# Shaping a minibinder against an HxlR-type protein

Our target is an HTH hxlR-type domain-containing protein from Paracoccaceae.

Target sequence: MLYTYRNRNSDCPYEMALGLVSKRWKPRILAILSEQTLRYGDLKDALEGVSDKVLTGALDDLTRDGLISRTAFAVIPPRVEYALTPQGETLLEALEPLANWAKQENGR

Starting binder: SNMMIPIPGRNPGDVVAFSPEFAKLIIAEVRQEAKEAGEDLSLSEVAERAAEKVFNYMARDFGLDELSPEDQEATKQEFKKAILKLLKAMQ

A model of the two together, with the target as the first chain:
């Protein structure tokens, strides 16, 4: 049986879901954006040590997967903002038990 | 408040937003240019020229100039629809 999400598929639902957030910065980007809409520079500042190439790639992947939105404002000067989508919010919520598992292992 | 406009050929989460205030500035610029040229433009013609200006303004910073020619034209038509709706509301 294949599990499908947008243009992705897998015969393993764990591989399918985790593949959406498997690169280093993606879960952190989702978590930061759950708190507020941010510009590119604010995201880069919040993600200490990320290169422009890596951050841009992660944002492109997350946008392609429908987990964040990228809004270009036609204002003076032009501005781009990133926000968590409803789908991104549900995925982040689904990650909470995994994060709690990790917290418990460190707090015993 | 902001007009949220999809971009054909881009990710579903990629949109352009522009305020009615910004759109009105571009419309005024188009109308002034037409007046100076002695042209009498319909609302649709004003909207089309304004859509072109917005597209060009955003093209480099948002990568619209990297779209295929078909997707660029489709994007301009989406801008035109939004601007035309605003123009009709302004009557």
């Amino acid at each position: 049986m294949l599990y499908t999400y947008r243009n992705r598929n897998s015969d393993c639902p764990y591989e399918m879901a985790l593949g959406l957030v498997s690169k280093r910065w993606k879960p952190r980007i989702l978590a930061i954006l759950s708190e507020q809409t941010l510009r590119y520079g604010d995201l880069k500042d919040a993600l200490e040590g990320v290169s422009d190439k890596v951050l841009t790639g992660a944002l492109d992947d997350l946008t392609r997967d429908g987990l964040i939105s990228r809004t270009a404002f036609a204002v003076i000067p032009p501005r781009v903002e990133y926000a968590l989508t409803p789908q991104g919010e549900t995925l982040l919520e689904a990650l909470e038990p995994l994060a709690n598992w990790a917290k418990q292992e460190n707090g015993r | 408040s902001n007009m949220m406009i999809p971009i054909p050929g881009r990710n579903p989460g990629d949109v352009v937003a522009f305020s009615p205030e910004f759109a009105k500035l571009i419309i005024a610029e188009v109308r002034q240019e037409a007046k100076e040229a002695g042209e009498d433009l319909s609302l649709s013609e004003v909207a089309e020229r304004a859509a072109e200006k917005v597209f060009n303004y955003m093209a480099r910073d948002f990568g619209l100039d990297e779209l295929s020619p078909e997707d660029q034209e489709a994007t301009k038509q989406e801008f035109k629809k939004a601007i035309l709706k605003l123009l009709k509301a302004m009557q």

Every structure and outcome here comes from computation, and none has been measured in an experiment.

## 1. F18->V

Let's begin with F18->V, on the binder's second strand, where the phenylalanine rests against target A74. Our model suggests that this mutation leaves recognition of the target about the same. Valine still reaches A74, so a smaller hydrophobic side chain seems sufficient. The starting design remains the current lead, the one we build on.

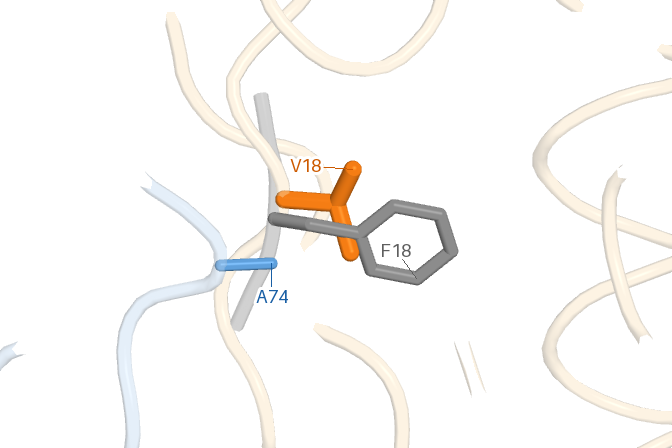
F18->V beside target A74, with the old side chain in gray, the new one in orange and target residues in blue. In every panel, a dashed line is a polar contact in that particular model; the discussion ignores those that don't recur across predictions.

## 2. D14->F

On the same strand, D14->F replaces an aspartate that lies against target R70. This form of the binder is predicted to grip the target less tightly. The model cannot place it with confidence, so we have no new contacts to inspect. An acid plausibly suits the positive arginine better than an aromatic ring does, and we keep D14.

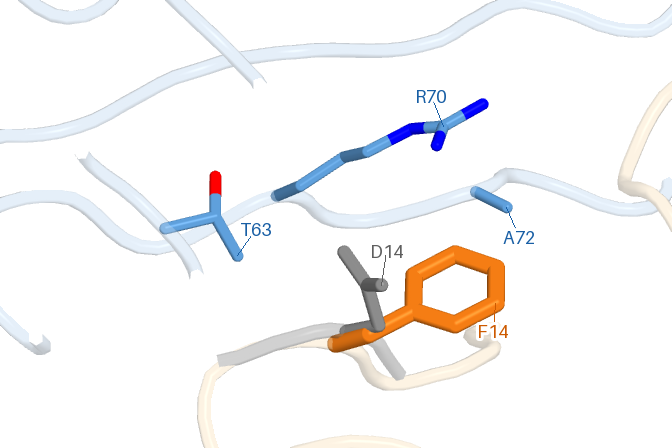
D14->F with target T63, R70 and A72.

## 3. F18->H

Now we return to the binder's contact with target A74 and try F18->H. Judged against the current lead, it confers diminished predicted binding. No reliable bound arrangement emerges. Histidine keeps a ring but is more polar, and since valine is tolerated, hydrophobic character probably matters more here than ring shape. F18 stays.

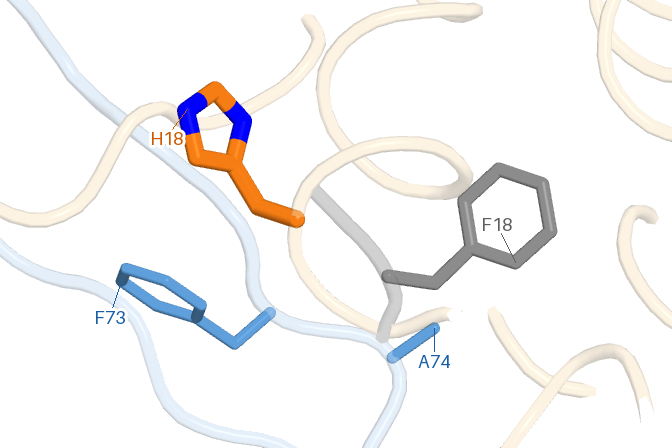
F18->H, overlaid on the earlier design's pose, with target F73 and A74.

## 4. G13->N + D61->P

Here two mutations come together, G13->N + D61->P. Binder G13, in a loop, makes a backbone-to-backbone hydrogen bond with target R70, while D61, in the binder's second helix, only grazes target P78. Our model suggests that the pair enhances recognition, and this variant becomes the current lead.

N13 keeps the backbone bond and adds contact with target S69, P61 settles against P78, and binder N11 gains a hydrogen bond to the backbone of target R64. Closer packing at either site could explain the gain, so we cannot divide the credit.

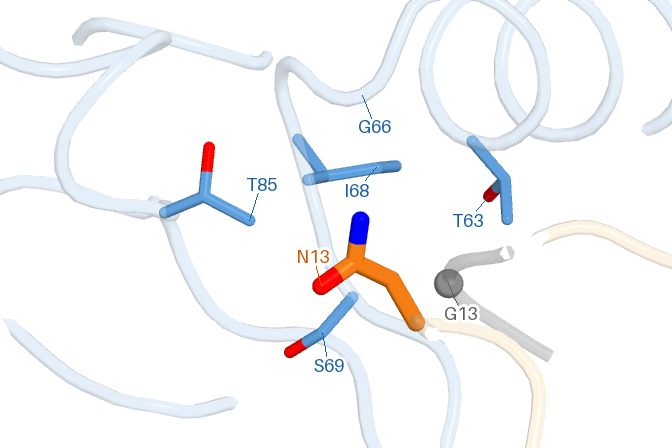
G13->N with target T63, G66, I68, S69 and T85.

## 5. F22->I

In the binder's first helix, F22->I changes a ring that touches target A74 and I76. The isoleucine form is expected to hold the target less tightly, and its placement is uncertain. Isoleucine is hydrophobic too, but it is shorter and branches near the backbone, so it may fit this target loop poorly. We keep F22.

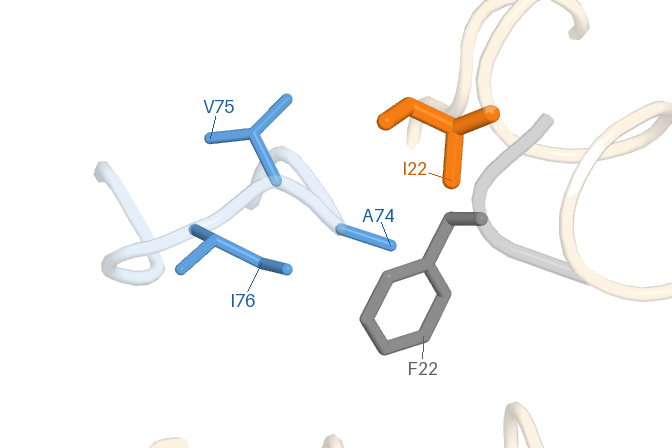
F22->I with target A74, V75 and I76.

## 6. N11->L + F18->G

Consider N11->L + F18->G. The binder's loop residue N11 hydrogen-bonds to the target backbone at T63 and R64, and F18 meets target A74. Against the current lead, the pair confers greatly diminished binding in the model, and we drop it.

There is no dependable complex to examine. Leucine's side chain cannot form those hydrogen bonds, and glycine removes hydrophobic bulk while loosening a strand. Either or both could be responsible.

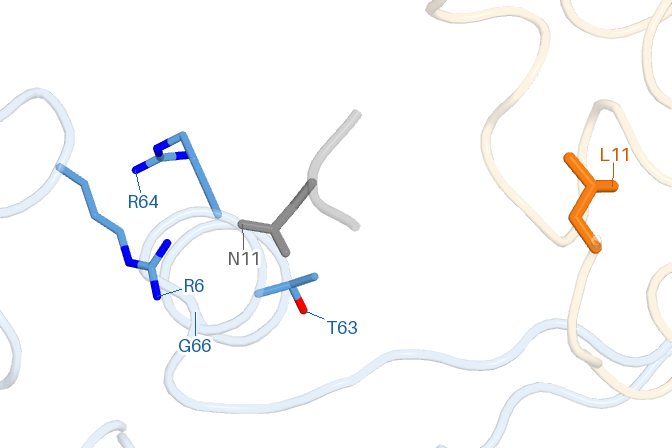
N11->L, overlaid on the earlier design's pose, with target R6, T63, R64 and G66.

## 7. R10->E

Binder R10 sits in a loop close to another positive charge, target R70. What happens if we reverse its charge with R10->E? Our model suggests that this hinders recognition, so R10 stays. The variant finds no trustworthy position on the target. Simple electrostatics would point the other way, and the contacts do not explain the result.

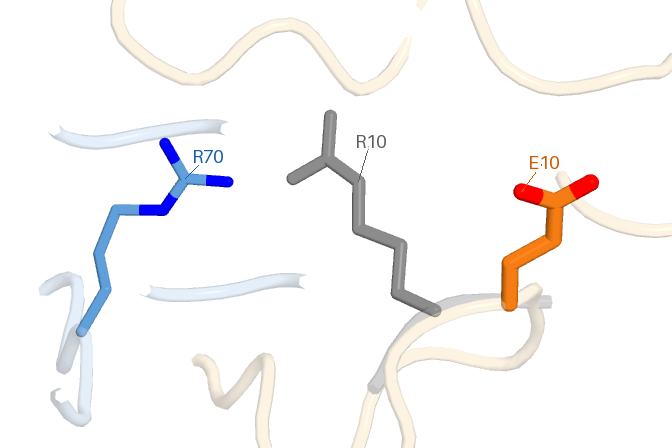
R10->E, overlaid on the earlier design's pose, with target R70.

## 8. F22->L

With F22->L, we revisit the binder ring beside target A74 and I76. The leucine form is predicted to grip less tightly, and again the bound geometry is unclear. Leucine branches farther out than isoleucine, so the branch point alone is unlikely to be the problem. The site may prefer phenylalanine's size and flat face, and we retain it.

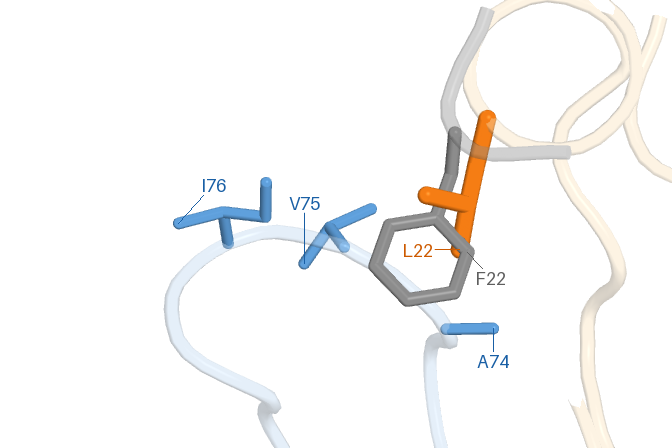
F22->L with target A74, V75 and I76.

## 9. A17->I

A17->I takes us back to the binder's second strand. The alanine pairs its backbone with target A72 and A74 and nestles against target F73. Compared with the current lead, the mutation confers much weaker predicted binding. The model cannot settle on a complex. Extra bulk may be hard to accommodate where the backbones run so close, and A17 stays.

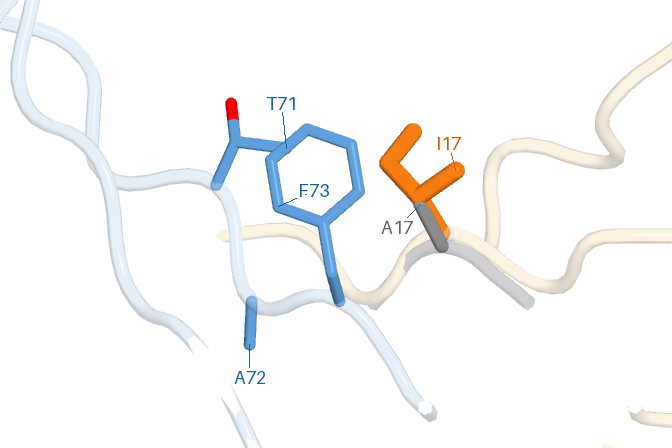
A17->I with target T71, A72 and F73.

## 10. N13->T

Next comes N13->T, at the binder loop position that touches target S69 and shares a backbone bond with target R70. Our model suggests that recognition is essentially unaffected. Threonine preserves both contacts and adds a hydrogen bond to the backbone of target I68, while binder D14 loses contact with target T63. These changes may offset each other, and we continue with N13.

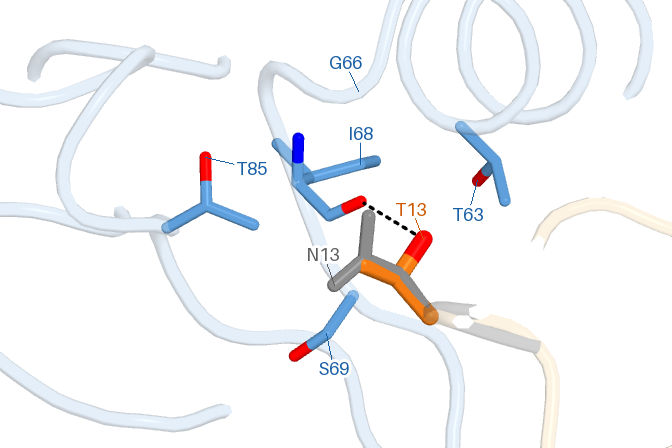
N13->T with target T63, G66, I68, S69 and T85.

## 11. G63->R

Binder G63 lies in a loop and has no consistent contact with the target. The G63->R form is predicted to grip more tightly, and it becomes the current lead. The arginine reaches out to form a salt bridge with D60 on a target helix. It also approaches positively charged target R70, but the new attraction apparently outweighs that repulsion.

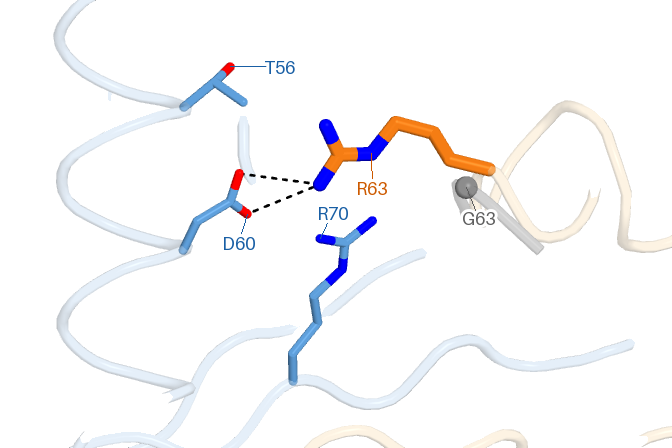
G63->R with target T56, D60 and R70.

## 12. F18->K

F18->K puts a lysine where the binder's phenylalanine meets target A74. Judged against the current lead, it confers sharply diminished computed binding, with no reliable placement. Together with valine and histidine, this suggests that the position needs a nonpolar side chain, perhaps for the binder's own fold as much as for the interface. We keep F18.

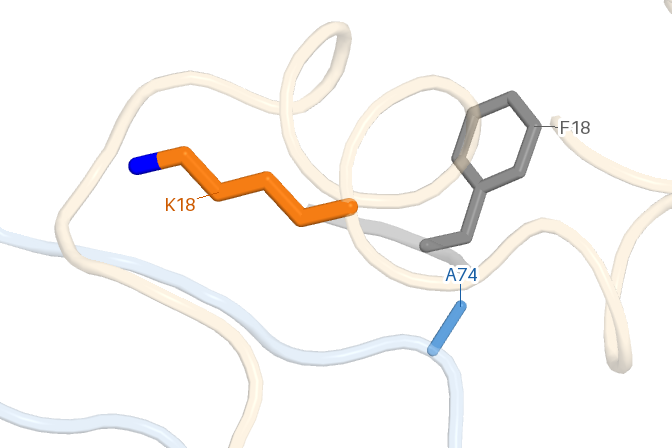
F18->K, overlaid on the earlier design's pose, with target A74.

## 13. F22->Y + P61->V

Now take F22->Y + P61->V. In the current lead, F22 contacts target A74 and P61 contacts target P78. Our model suggests that the combination hinders recognition, so neither mutation goes forward.

Tyrosine touches target A74 and I76, and valine still meets P78, but binder Y57 no longer rests against target V75. The packing around this target loop may have shifted unfavorably, though we cannot say which mutation is responsible.

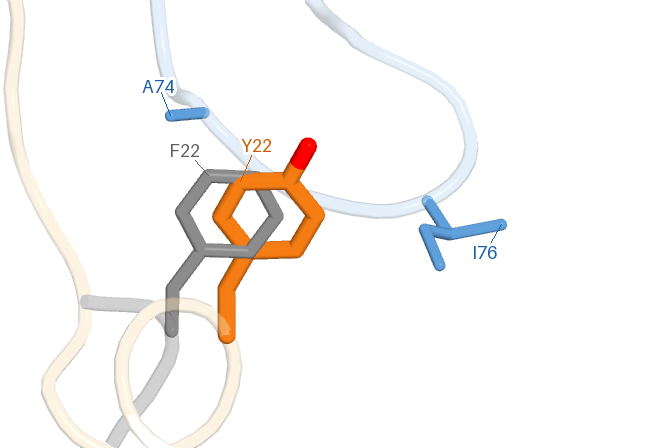
F22->Y with target A74 and I76.

## 14. F62->A

In the binder's second helix, F62->A trims a ring that lies against target R70 and A72 down to a methyl group. The alanine form is predicted to grip far more tightly, and we adopt it as the current lead.

Alanine itself only brushes A72, but binder N13 gains hydrogen bonds to the target backbone at T63 and I68. One reading is that the ring crowds the interface, and removing it lets the binder seat better. A side chain can touch the target and still be in the way.

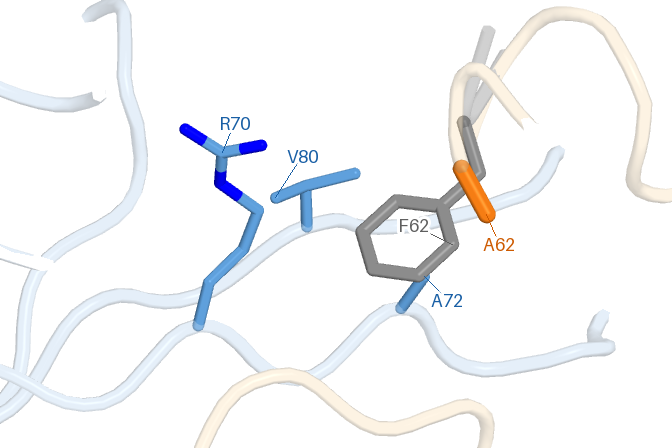
F62->A with target R70, A72 and V80.

## 15. V16->F

V16->F enlarges a residue on the binder's second strand that makes only glancing contact with target A72. Relative to the current lead, it confers diminished predicted binding.

The new ring reaches target A74, and binder F22 picks up target V75 and I76. However, binder N13 loses its hydrogen bonds to target T63 and I68, and binder D14 loses contact with T63. Packing at one end of the strand seems to cost more valuable contacts at the other. V16 stays.

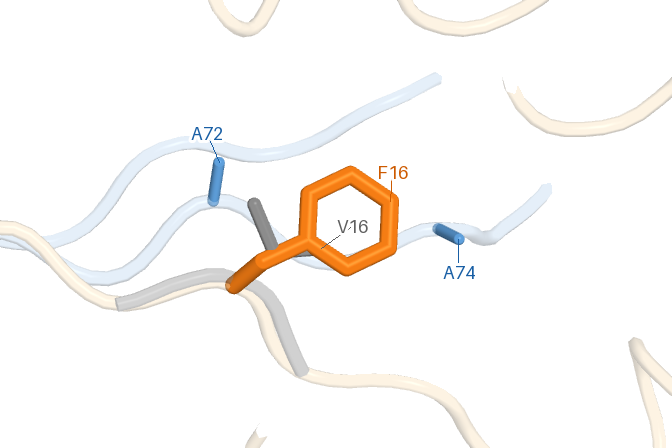
V16->F with target A72 and A74.

## 16. A17->I

We meet A17->I again, now in a binder carrying R63 and A62. The alanine still pairs with the backbone of target A72 and A74 and touches target F73. Our model suggests that the mutation hinders recognition, though by a smaller margin than before.

This time we can see the contacts. Isoleucine keeps them all and adds target T71, while binder F18 regains contact with target A74. These additions do not explain the loss, although crowding remains possible. We keep alanine.

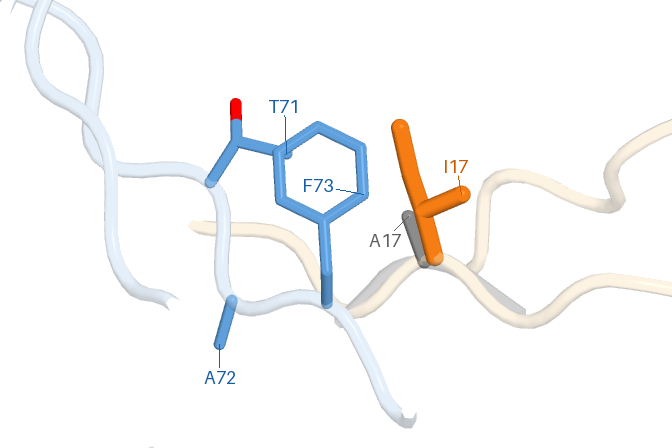
A17->I with target T71, A72 and F73.

## 17. D71->N

D71->N removes a negative charge from the binder's third helix, at a position with no persistent target contact. This form is expected to grip about as tightly as the current lead. Asparagine does not engage the target either, which probably explains why so little changes. D71 remains.

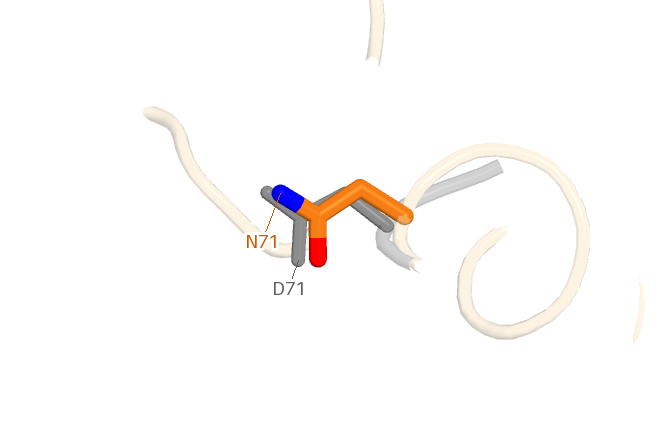
D71->N, with no target residue near enough to be drawn.

## 18. N11->P

N11->P changes a binder loop residue that hydrogen-bonds to target R6 and to the backbone of target R64, and also leans on R64. Judged against the current lead, the mutation confers improved predicted binding, and we carry it forward.

Proline gives up those contacts and rests against target T63. Its ring restricts the backbone, so it may hold the loop in a shape that suits the target, repaying the lost hydrogen bonds.

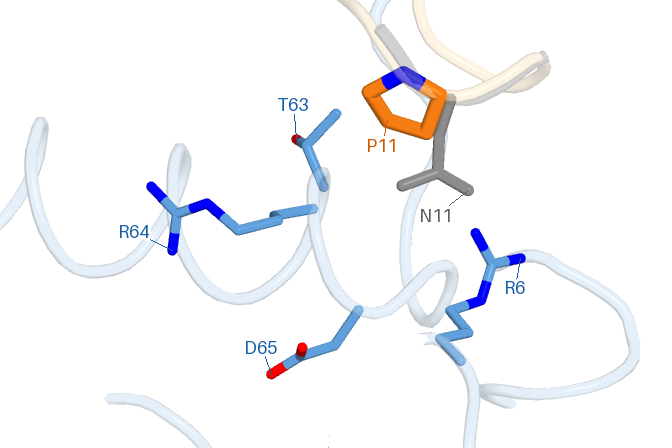
N11->P with target R6, T63, R64 and D65.

## What this target wants from a binder

Our best design carries N11->P + G13->N + D61->P + F62->A + G63->R. It is predicted to bind far better than the start, and its interface is modelled with confidence.

Final binder: SNMMIPIPGRPPNDVVAFSPEFAKLIIAEVRQEAKEAGEDLSLSEVAERAAEKVFNYMARPARLDELSPEDQEATKQEFKKAILKLLKAMQ

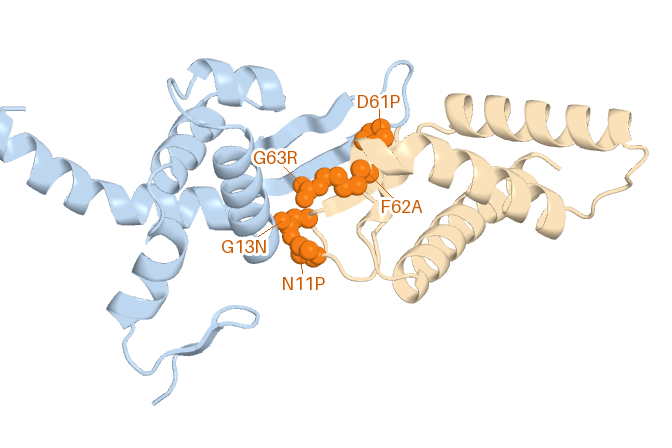
The whole final complex, with the target in pale blue, the binder in pale orange and side chains that differ from the start as orange spheres.

So what do the predictions favor? The foundation is backbone pairing, with binder N13, V15 and A17 hydrogen-bonding along target R70, A72 and A74. On the binder, asparagine and threonine both serve at 13, and aspartate is preferred to phenylalanine at 14, where the final design has a salt bridge to target R70. Positions 16 and 17 fare better without added bulk.

Around the target's stretch from A72 to P78, the predictions favor hydrophobic packing from binder F22, Y57, M58 and P61, with Y57 also bonding to the backbone of target V75. Phenylalanine outperforms leucine and isoleucine at binder position 22, while 15, 57 and 58 remain untested. Position 18 favors a nonpolar side chain over histidine or lysine, even though it is not among the final contacts.

Toward the target's helix, the predictions favor proline at binder position 11, against target T63, and arginine at binder position 63, paired with target D60. They argue against swapping binder R10 for glutamate. And at binder position 62, facing target R70 and A72, they strongly favor a small alanine over a bulky ring.